The target is an inorganic triphosphatase from Bacillota, an enzyme that hydrolyzes triphosphate. Its binding site spans several strands and the neighboring helices and loops, and mixes hydrophobic side chains with many charged ones.

Target sequence: MEIEKKFLTKEIPFSLDGFICKQIQQAYVSYQPTIRIRKSDEQYYLTVKGKGHMAREEFELLISQKEYDGLHAKIEGNEVRKKRYLIPLESGYTAELDLYEGELEGLLTTEVEFPTLAAAEAFIAPQWFGEDVSKDKRYKNTSLSLYGKPKELGAK

Starting sequence of the 66-residue minibinder: GRDFSNLPPDDAQEVRDMMEERMREYEAAGPGAENPDVTNRERLDEYDEDYLDPEDAEEPLRRRNQ

Here is the predicted structure of the unmutated complex.
Amino acid sequence: MEIEKKFLTKEIPFSLDGFICKQIQQAYVSYQPTIRIRKSDEQYYLTVKGKGHMAREEFELLISQKEYDGLHAKIEGNEVRKKRYLIPLESGYTAELDLYEGELEGLLTTEVEFPTLAAAEAFIAPQWFGEDVSKDKRYKNTSLSLYGKPKELGAK
Amino acid sequence: GRDFSNLPPDDAQEVRDMMEERMREYEAAGPGAENPDVTNRERLDEYDEDYLDPEDAEEPLRRRNQ
């Protein structure tokens, strides 16, 4: 069981130069059941999720560009594009800082993976992390792909 | 499988073919072998980036664009 926490990013008070950066494009072939494709730099992935109660098995397959291109023609919703920076934290965890692009431009999120729920709940976020949106459906990949950036309060 | 019953038949078959190929190689590698082409994980729904509320999955997309 792996736990991922997701935060809005409040600020970037440091240079991104020198951190590992990945260019990511991802899209859904199907939301239910989950079939997602992802290009990460020059590597291509297919994610398929099984059925479960409150938890789901996930299979991630390394696929060829040809396979990726074939599935890309069948996507639903919108492609999500972002740059992901890998930032080591003083806690020993690695933060995945995402700078979204295209229709999502201006959105910044930071994700951290934990080995247990207890570790995730004990985590003290650095000051440059913003609101914890881990359980906020508006910021999940599915919602960003389907609906774009979450609406602000008071928009018409 | 049942997980693919909601897809157009050609799409479901394409995904099954890709999975079957990798799973065949994965199984053939034997006990203790690593298979870099297949990663298996389990995630809680409330922390799952791919989670979509079943009610939202059944709603028309046009309603979300209004």

The binder meets this site with a helix, a strand that pairs with the target's backbone, and a long acidic loop. All structures and effects on binding described here are computed, and none has been checked by experiment. Each variant is compared with the reference, the best design up to that point, which is initially the starting sequence.

The first variant combines F4L and L52Y, and predicted binding is unchanged. Binder Phe4, in the N-terminal loop, rests against target Ile35 and Val48, whereas the smaller leucine only grazes target Pro33 and Ile35. In the binder's long loop, Tyr52 meets the same target residues as Leu52 (Tyr31, Thr142 and Leu146), suggesting room for a ring. A salt bridge from binder Asp53 to target Lys137 disappears. Neither change is kept.

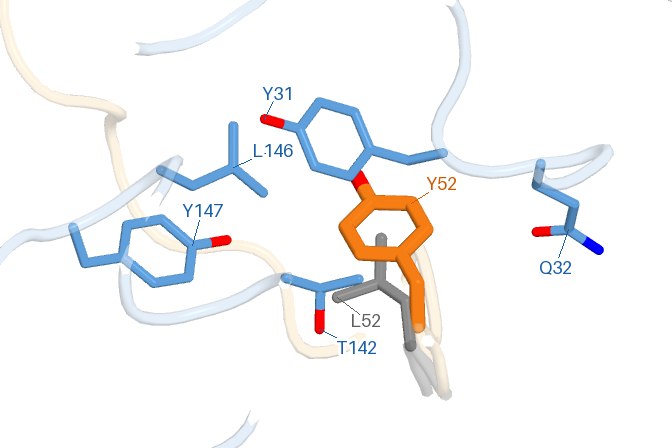
L52Y is shown near target Tyr31, Thr142 and Leu146, with the old side chain in gray, the new one in orange and target residues in blue. Throughout, dashed lines are the polar contacts of just the one model drawn; the text goes by what most predictions agree on, which may be fewer bonds.

With D45L and D50W together, predicted binding is reduced. Both lie in the acidic loop, where binder Asp45 hydrogen-bonds to the backbone of target Met54, and binder Asp50 forms a hydrogen bond with target Tyr28 and salt bridges with target Arg36 and Lys49. Hydrophobic side chains cannot replace these carboxylate interactions, which may explain the loss. However, the variant cannot be placed reliably on the target, so its new contacts are unknown.

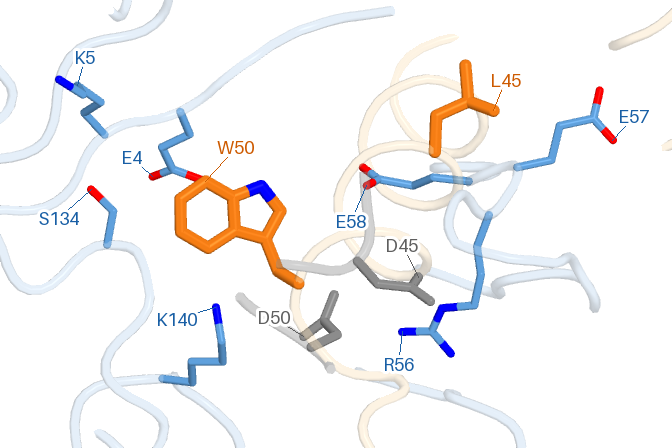
D45L and D50W are overlaid on the reference pose, near target Glu4, Arg56, Glu58 and Lys140.

The pair E14D and D48F also scores below the reference. Binder Glu14 reaches from the helix to target Leu71 and Lys74, while binder Asp48 in the loop pairs with target Lys49 and Arg56. One change shortens an acidic side chain and the other removes a charge, so weakened salt bridges are a plausible cause. The modeled complex is too uncertain to confirm this, and neither change can be singled out. The starting design remains the reference.

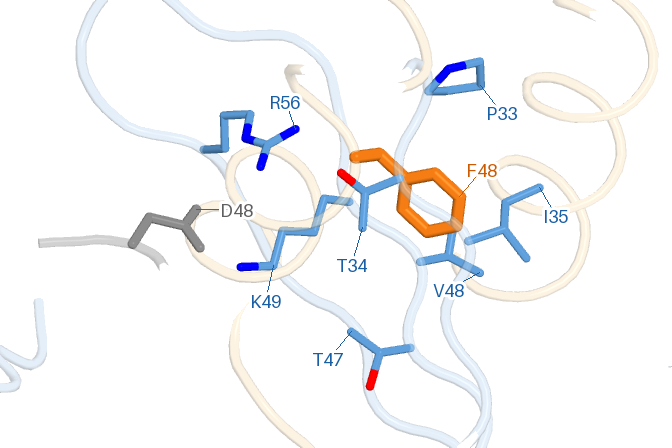
D48F is overlaid on the reference pose, near target Thr34, Lys49 and Arg56.

With N40I alone, predicted binding is greatly improved. Binder Asn40, in the strand, lies against target Phe59 and hydrogen-bonds to the backbone of target Glu58. Isoleucine gives up that bond and keeps the contact with the ring. Its hydrophobic side chain is probably a better partner for phenylalanine, and its β-branched shape favors a strand conformation. Elsewhere, binder Phe4 gains a contact with target Pro33. This variant becomes the reference.

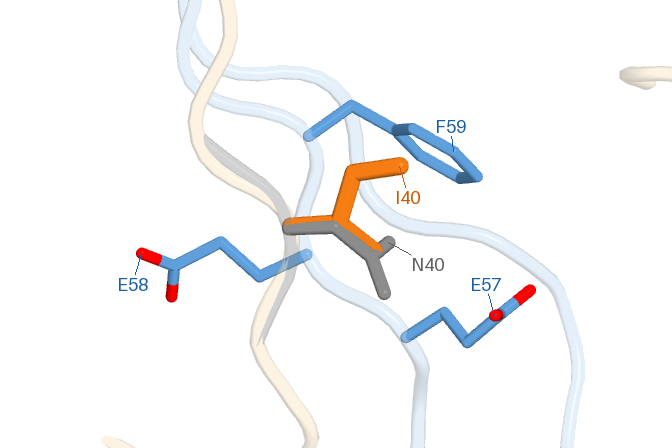
N40I is shown beside target Glu57, Glu58 and Phe59.

Adding D11L and M18L makes predicted binding stronger. At binder position 11 in the helix, leucine loses the aspartate's salt bridge to target Lys74 but still touches that residue and also reaches target Val29. Binder Asp10 now supplies a salt bridge to the same lysine. Binder Leu18 retains the methionine's contacts with target Leu46 and Glu67 but not with Leu71, which binder Glu14 touches. The helix seems to gain hydrophobic contact without sacrificing charge pairing, although the share of each change is unknown. Both are carried forward.

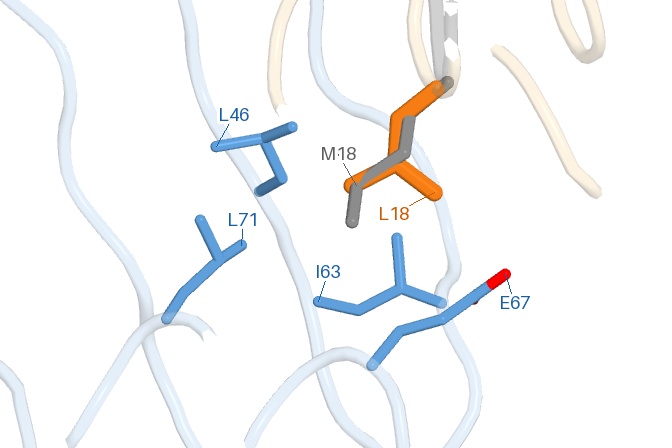
M18L is shown among target Leu46, Ile63, Glu67 and Leu71.

D45L on its own leaves predicted binding unchanged. In the current reference, binder Asp45 has a salt bridge to target Arg56 as well as its bonds to target Met54. Leucine preserves the bond between the backbones and trades the polar side-chain interactions for packing along target His53 through Arg56. The change is not kept, but its tolerance points to D50W as the likelier cause of the earlier pair's loss, with the caveat that the reference has since changed.

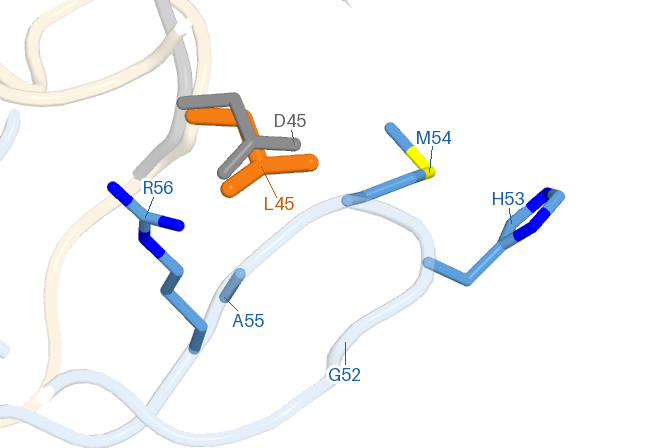
D45L is shown along the target segment from Gly52 to Arg56.

The L44V variant scores level with the reference. Binder Leu44, at the end of the strand, touches target Ile3, and valine touches both Met1 and Ile3 of the target. A smaller aliphatic side chain appears sufficient here but offers no advantage, so leucine stays.

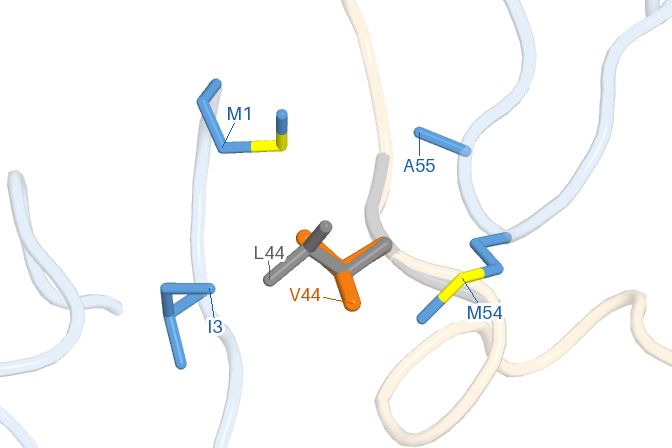
L44V is shown with target Met1, Ile3, Met54 and Ala55.

Combining D10P with E42M has no net effect on predicted binding. Proline at binder position 10 removes the salt bridge to target Lys74 and makes no consistent contact of its own. In the strand, binder Met42 keeps the glutamate's contacts with target Met1 and Ala55, extends to target Arg56 and Glu57, and shows a backbone hydrogen bond with target Glu2. The changes may offset each other or may each matter little. Neither is retained.

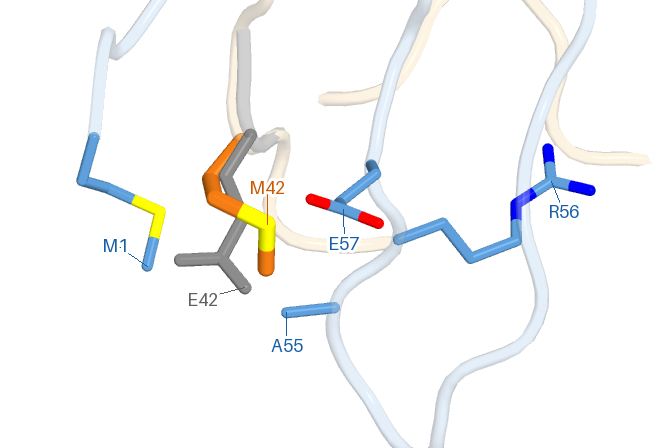
E42M is shown beside target Met1, Ala55, Arg56 and Glu57.

L18F is expected to hurt binding. Binder Leu18 sits against target Leu46 and Glu67, and phenylalanine keeps both contacts while adding target Leu71, so the contacts alone do not explain the decline. One possibility is that a rigid, bulky ring fits between the binder helix and the target less comfortably than leucine or the original methionine. Leucine remains in place.

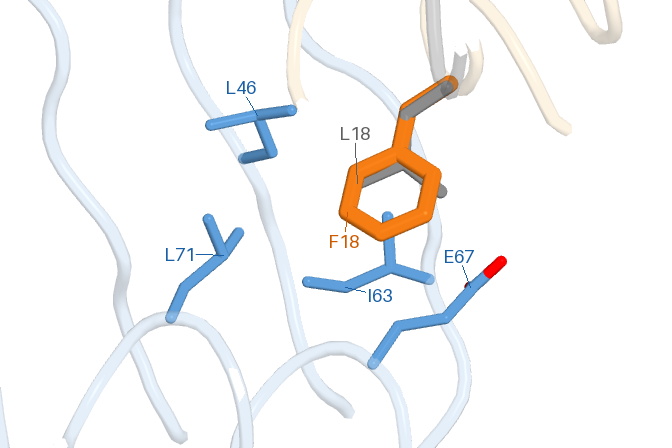
L18F is shown among target Leu46, Ile63, Glu67 and Leu71.

When N6V and Y47I are introduced together, predicted binding is much weaker. Binder Asn6 hydrogen-bonds to the backbone of target Gln32, which a valine side chain cannot do. Binder Tyr47, in the acidic loop, spans target Ile3, Leu117, Ser134 and Lys135, a surface that the shorter isoleucine is unlikely to cover. No dependable arrangement of the complex emerges for this variant, and either change or both could be responsible. Both are discarded.

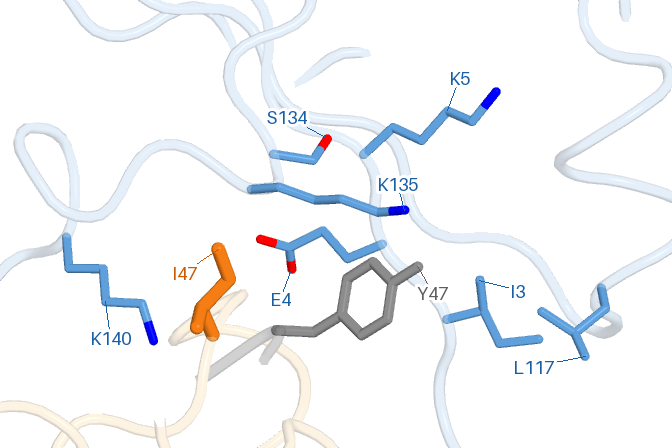
Y47I is shown near target Ile3, Leu117, Ser134 and Lys135.

Predicted binding is unchanged by E42V. Binder Glu42 lies against target Met1 and Ala55, while valine keeps only the first of these and shows a backbone hydrogen bond to target Glu2. The negative charge seems dispensable, but a strand-favoring hydrophobic residue brings no evident benefit here, and the reference stands.

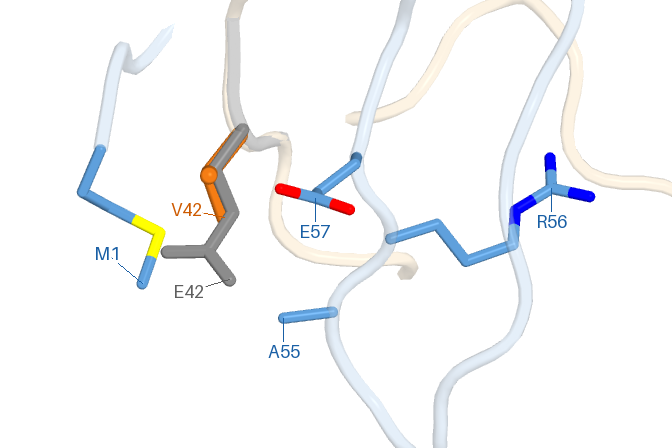
E42V is shown with target Met1, Ala55, Arg56 and Glu57.

The D37P variant scores above the reference. Binder residue 37 lies in the loop just before the strand, and both aspartate and proline form a backbone hydrogen bond with target Leu62. Proline loses the aspartate's packing against that residue, so added contact does not account for the gain. Its ring restricts the backbone and may hold the start of the strand in a shape suited to pairing. D37P is carried forward.

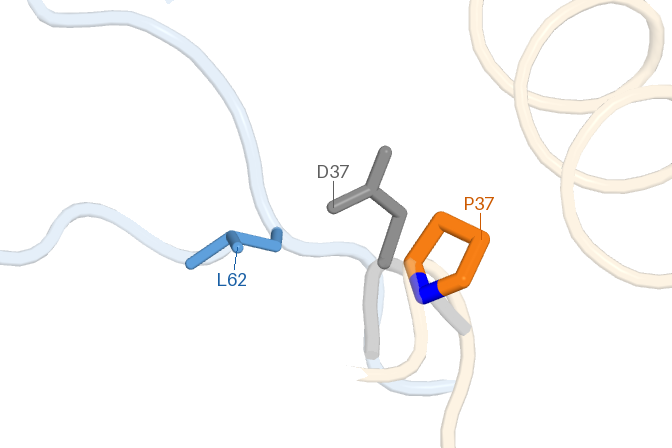
D37P is shown next to target Leu62.

R2L is expected neither to help nor to hurt. Binder Arg2, near the N-terminus, lies against target Val48 and Phe59 without forming a salt bridge, and leucine retains only the valine contact. The positive charge appears to contribute little on this hydrophobic surface. The change is not adopted.

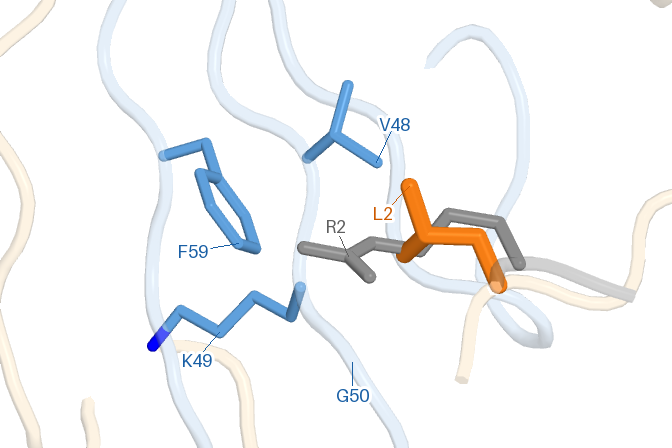
R2L is shown near target Val48, Lys49, Gly50 and Phe59.

With R64Y, predicted binding stays about the same. Binder Arg64, in the C-terminal tail, touches target Glu76, whereas tyrosine settles against target Asn78, Leu146 and Tyr147. A salt bridge also appears between binder Asp3 and target Lys51. The tail may be flexible enough to adopt several similarly favorable positions, and arginine is retained.

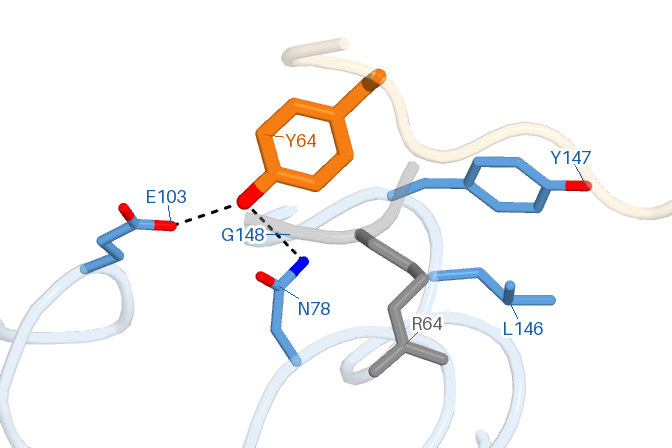
R64Y is shown near target Asn78, Leu146 and Tyr147, with the earlier binder overlaid on the variant's pose.

E42L scores on a par with the reference. Leucine adds target Arg56 and Glu57 to the glutamate's contacts with target Met1 and Ala55, but the backbone hydrogen bond to target Glu2 is absent. Together with the methionine and valine variants, this suggests that binder position 42 accepts varied side chains and gains little from wider packing. Glutamate stays.

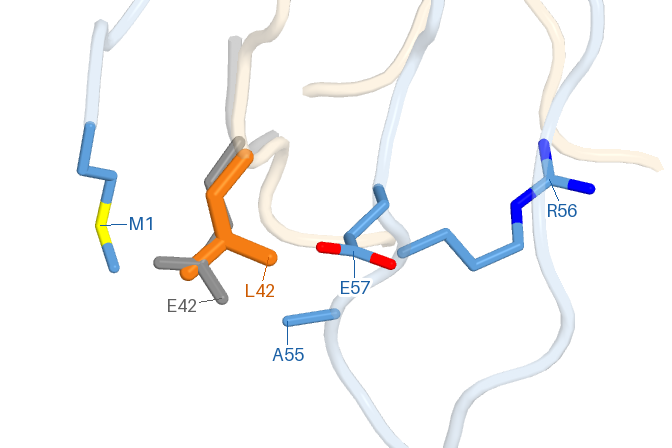
E42L is shown beside target Met1, Ala55, Arg56 and Glu57.

The L44I change leaves predicted binding where it was and is not kept. Isoleucine touches target Met1 and Ile3, just as binder Leu44 does in the current reference. As with valine, the exact shape of the aliphatic side chain seems unimportant at this end of the strand.

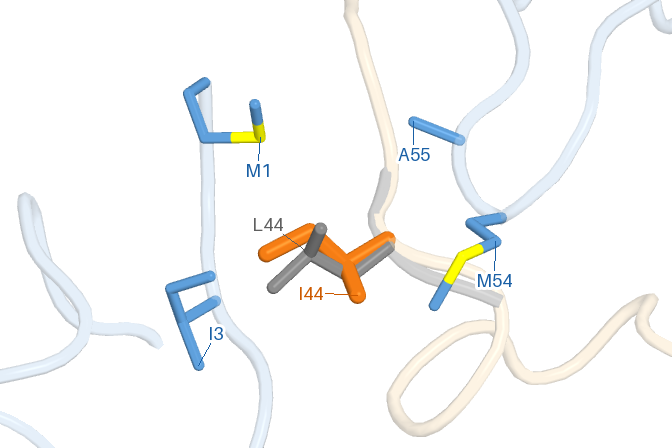
L44I is shown with target Met1, Ile3, Met54 and Ala55.

The best design of the series carries D11L, M18L, D37P and N40I. It scores far above the starting design, and its interface is modeled with confidence.

Final sequence: GRDFSNLPPDLAQEVRDLMEERMREYEAAGPGAENPPVTIRERLDEYDEDYLDPEDAEEPLRRRNQ

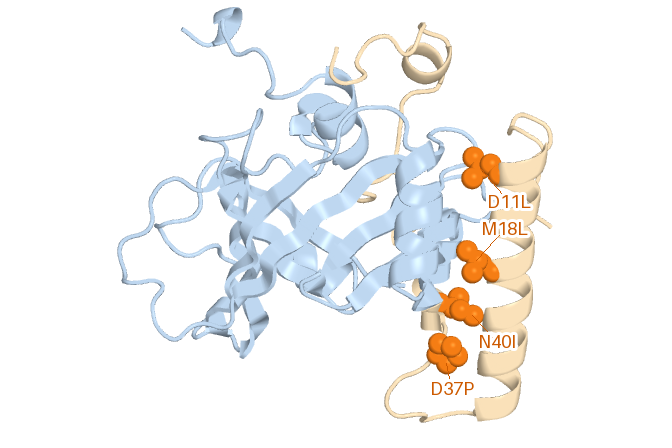
The whole final complex is shown with the target in pale blue, the binder in pale orange and the side chains that differ from the start as orange spheres.

Against this target, the predictions favor a binder strand that pairs with the backbone of target Arg56 through Leu62, with proline at binder position 37 leading into it and isoleucine at position 40 against target Phe59. These two preferences are each supported by a single change. On the binder helix, leucines at positions 11 and 18 are favored as a pair, facing target Val29 and Leu46 respectively. Binder Arg22, Arg41 and Arg43 form modeled salt bridges with target glutamates, although no variant tests them.

In the long loop, the predictions favor keeping binder Asp48 and Asp50 opposite the target's basic Arg36, Lys49 and Arg56, and keeping the broad aromatic contact of binder Tyr47. This evidence comes from paired changes, so binder Asn6 and Glu14 are also best preserved. The main substitutions to avoid are phenylalanine at binder position 18 and, less certainly, aromatic residues at 48 and 50 or isoleucine at 47. Binder positions 2, 42, 44, 45 and 64 tolerate the hydrophobic replacements tried, but none of these improves predicted binding, even where it touches more of the target.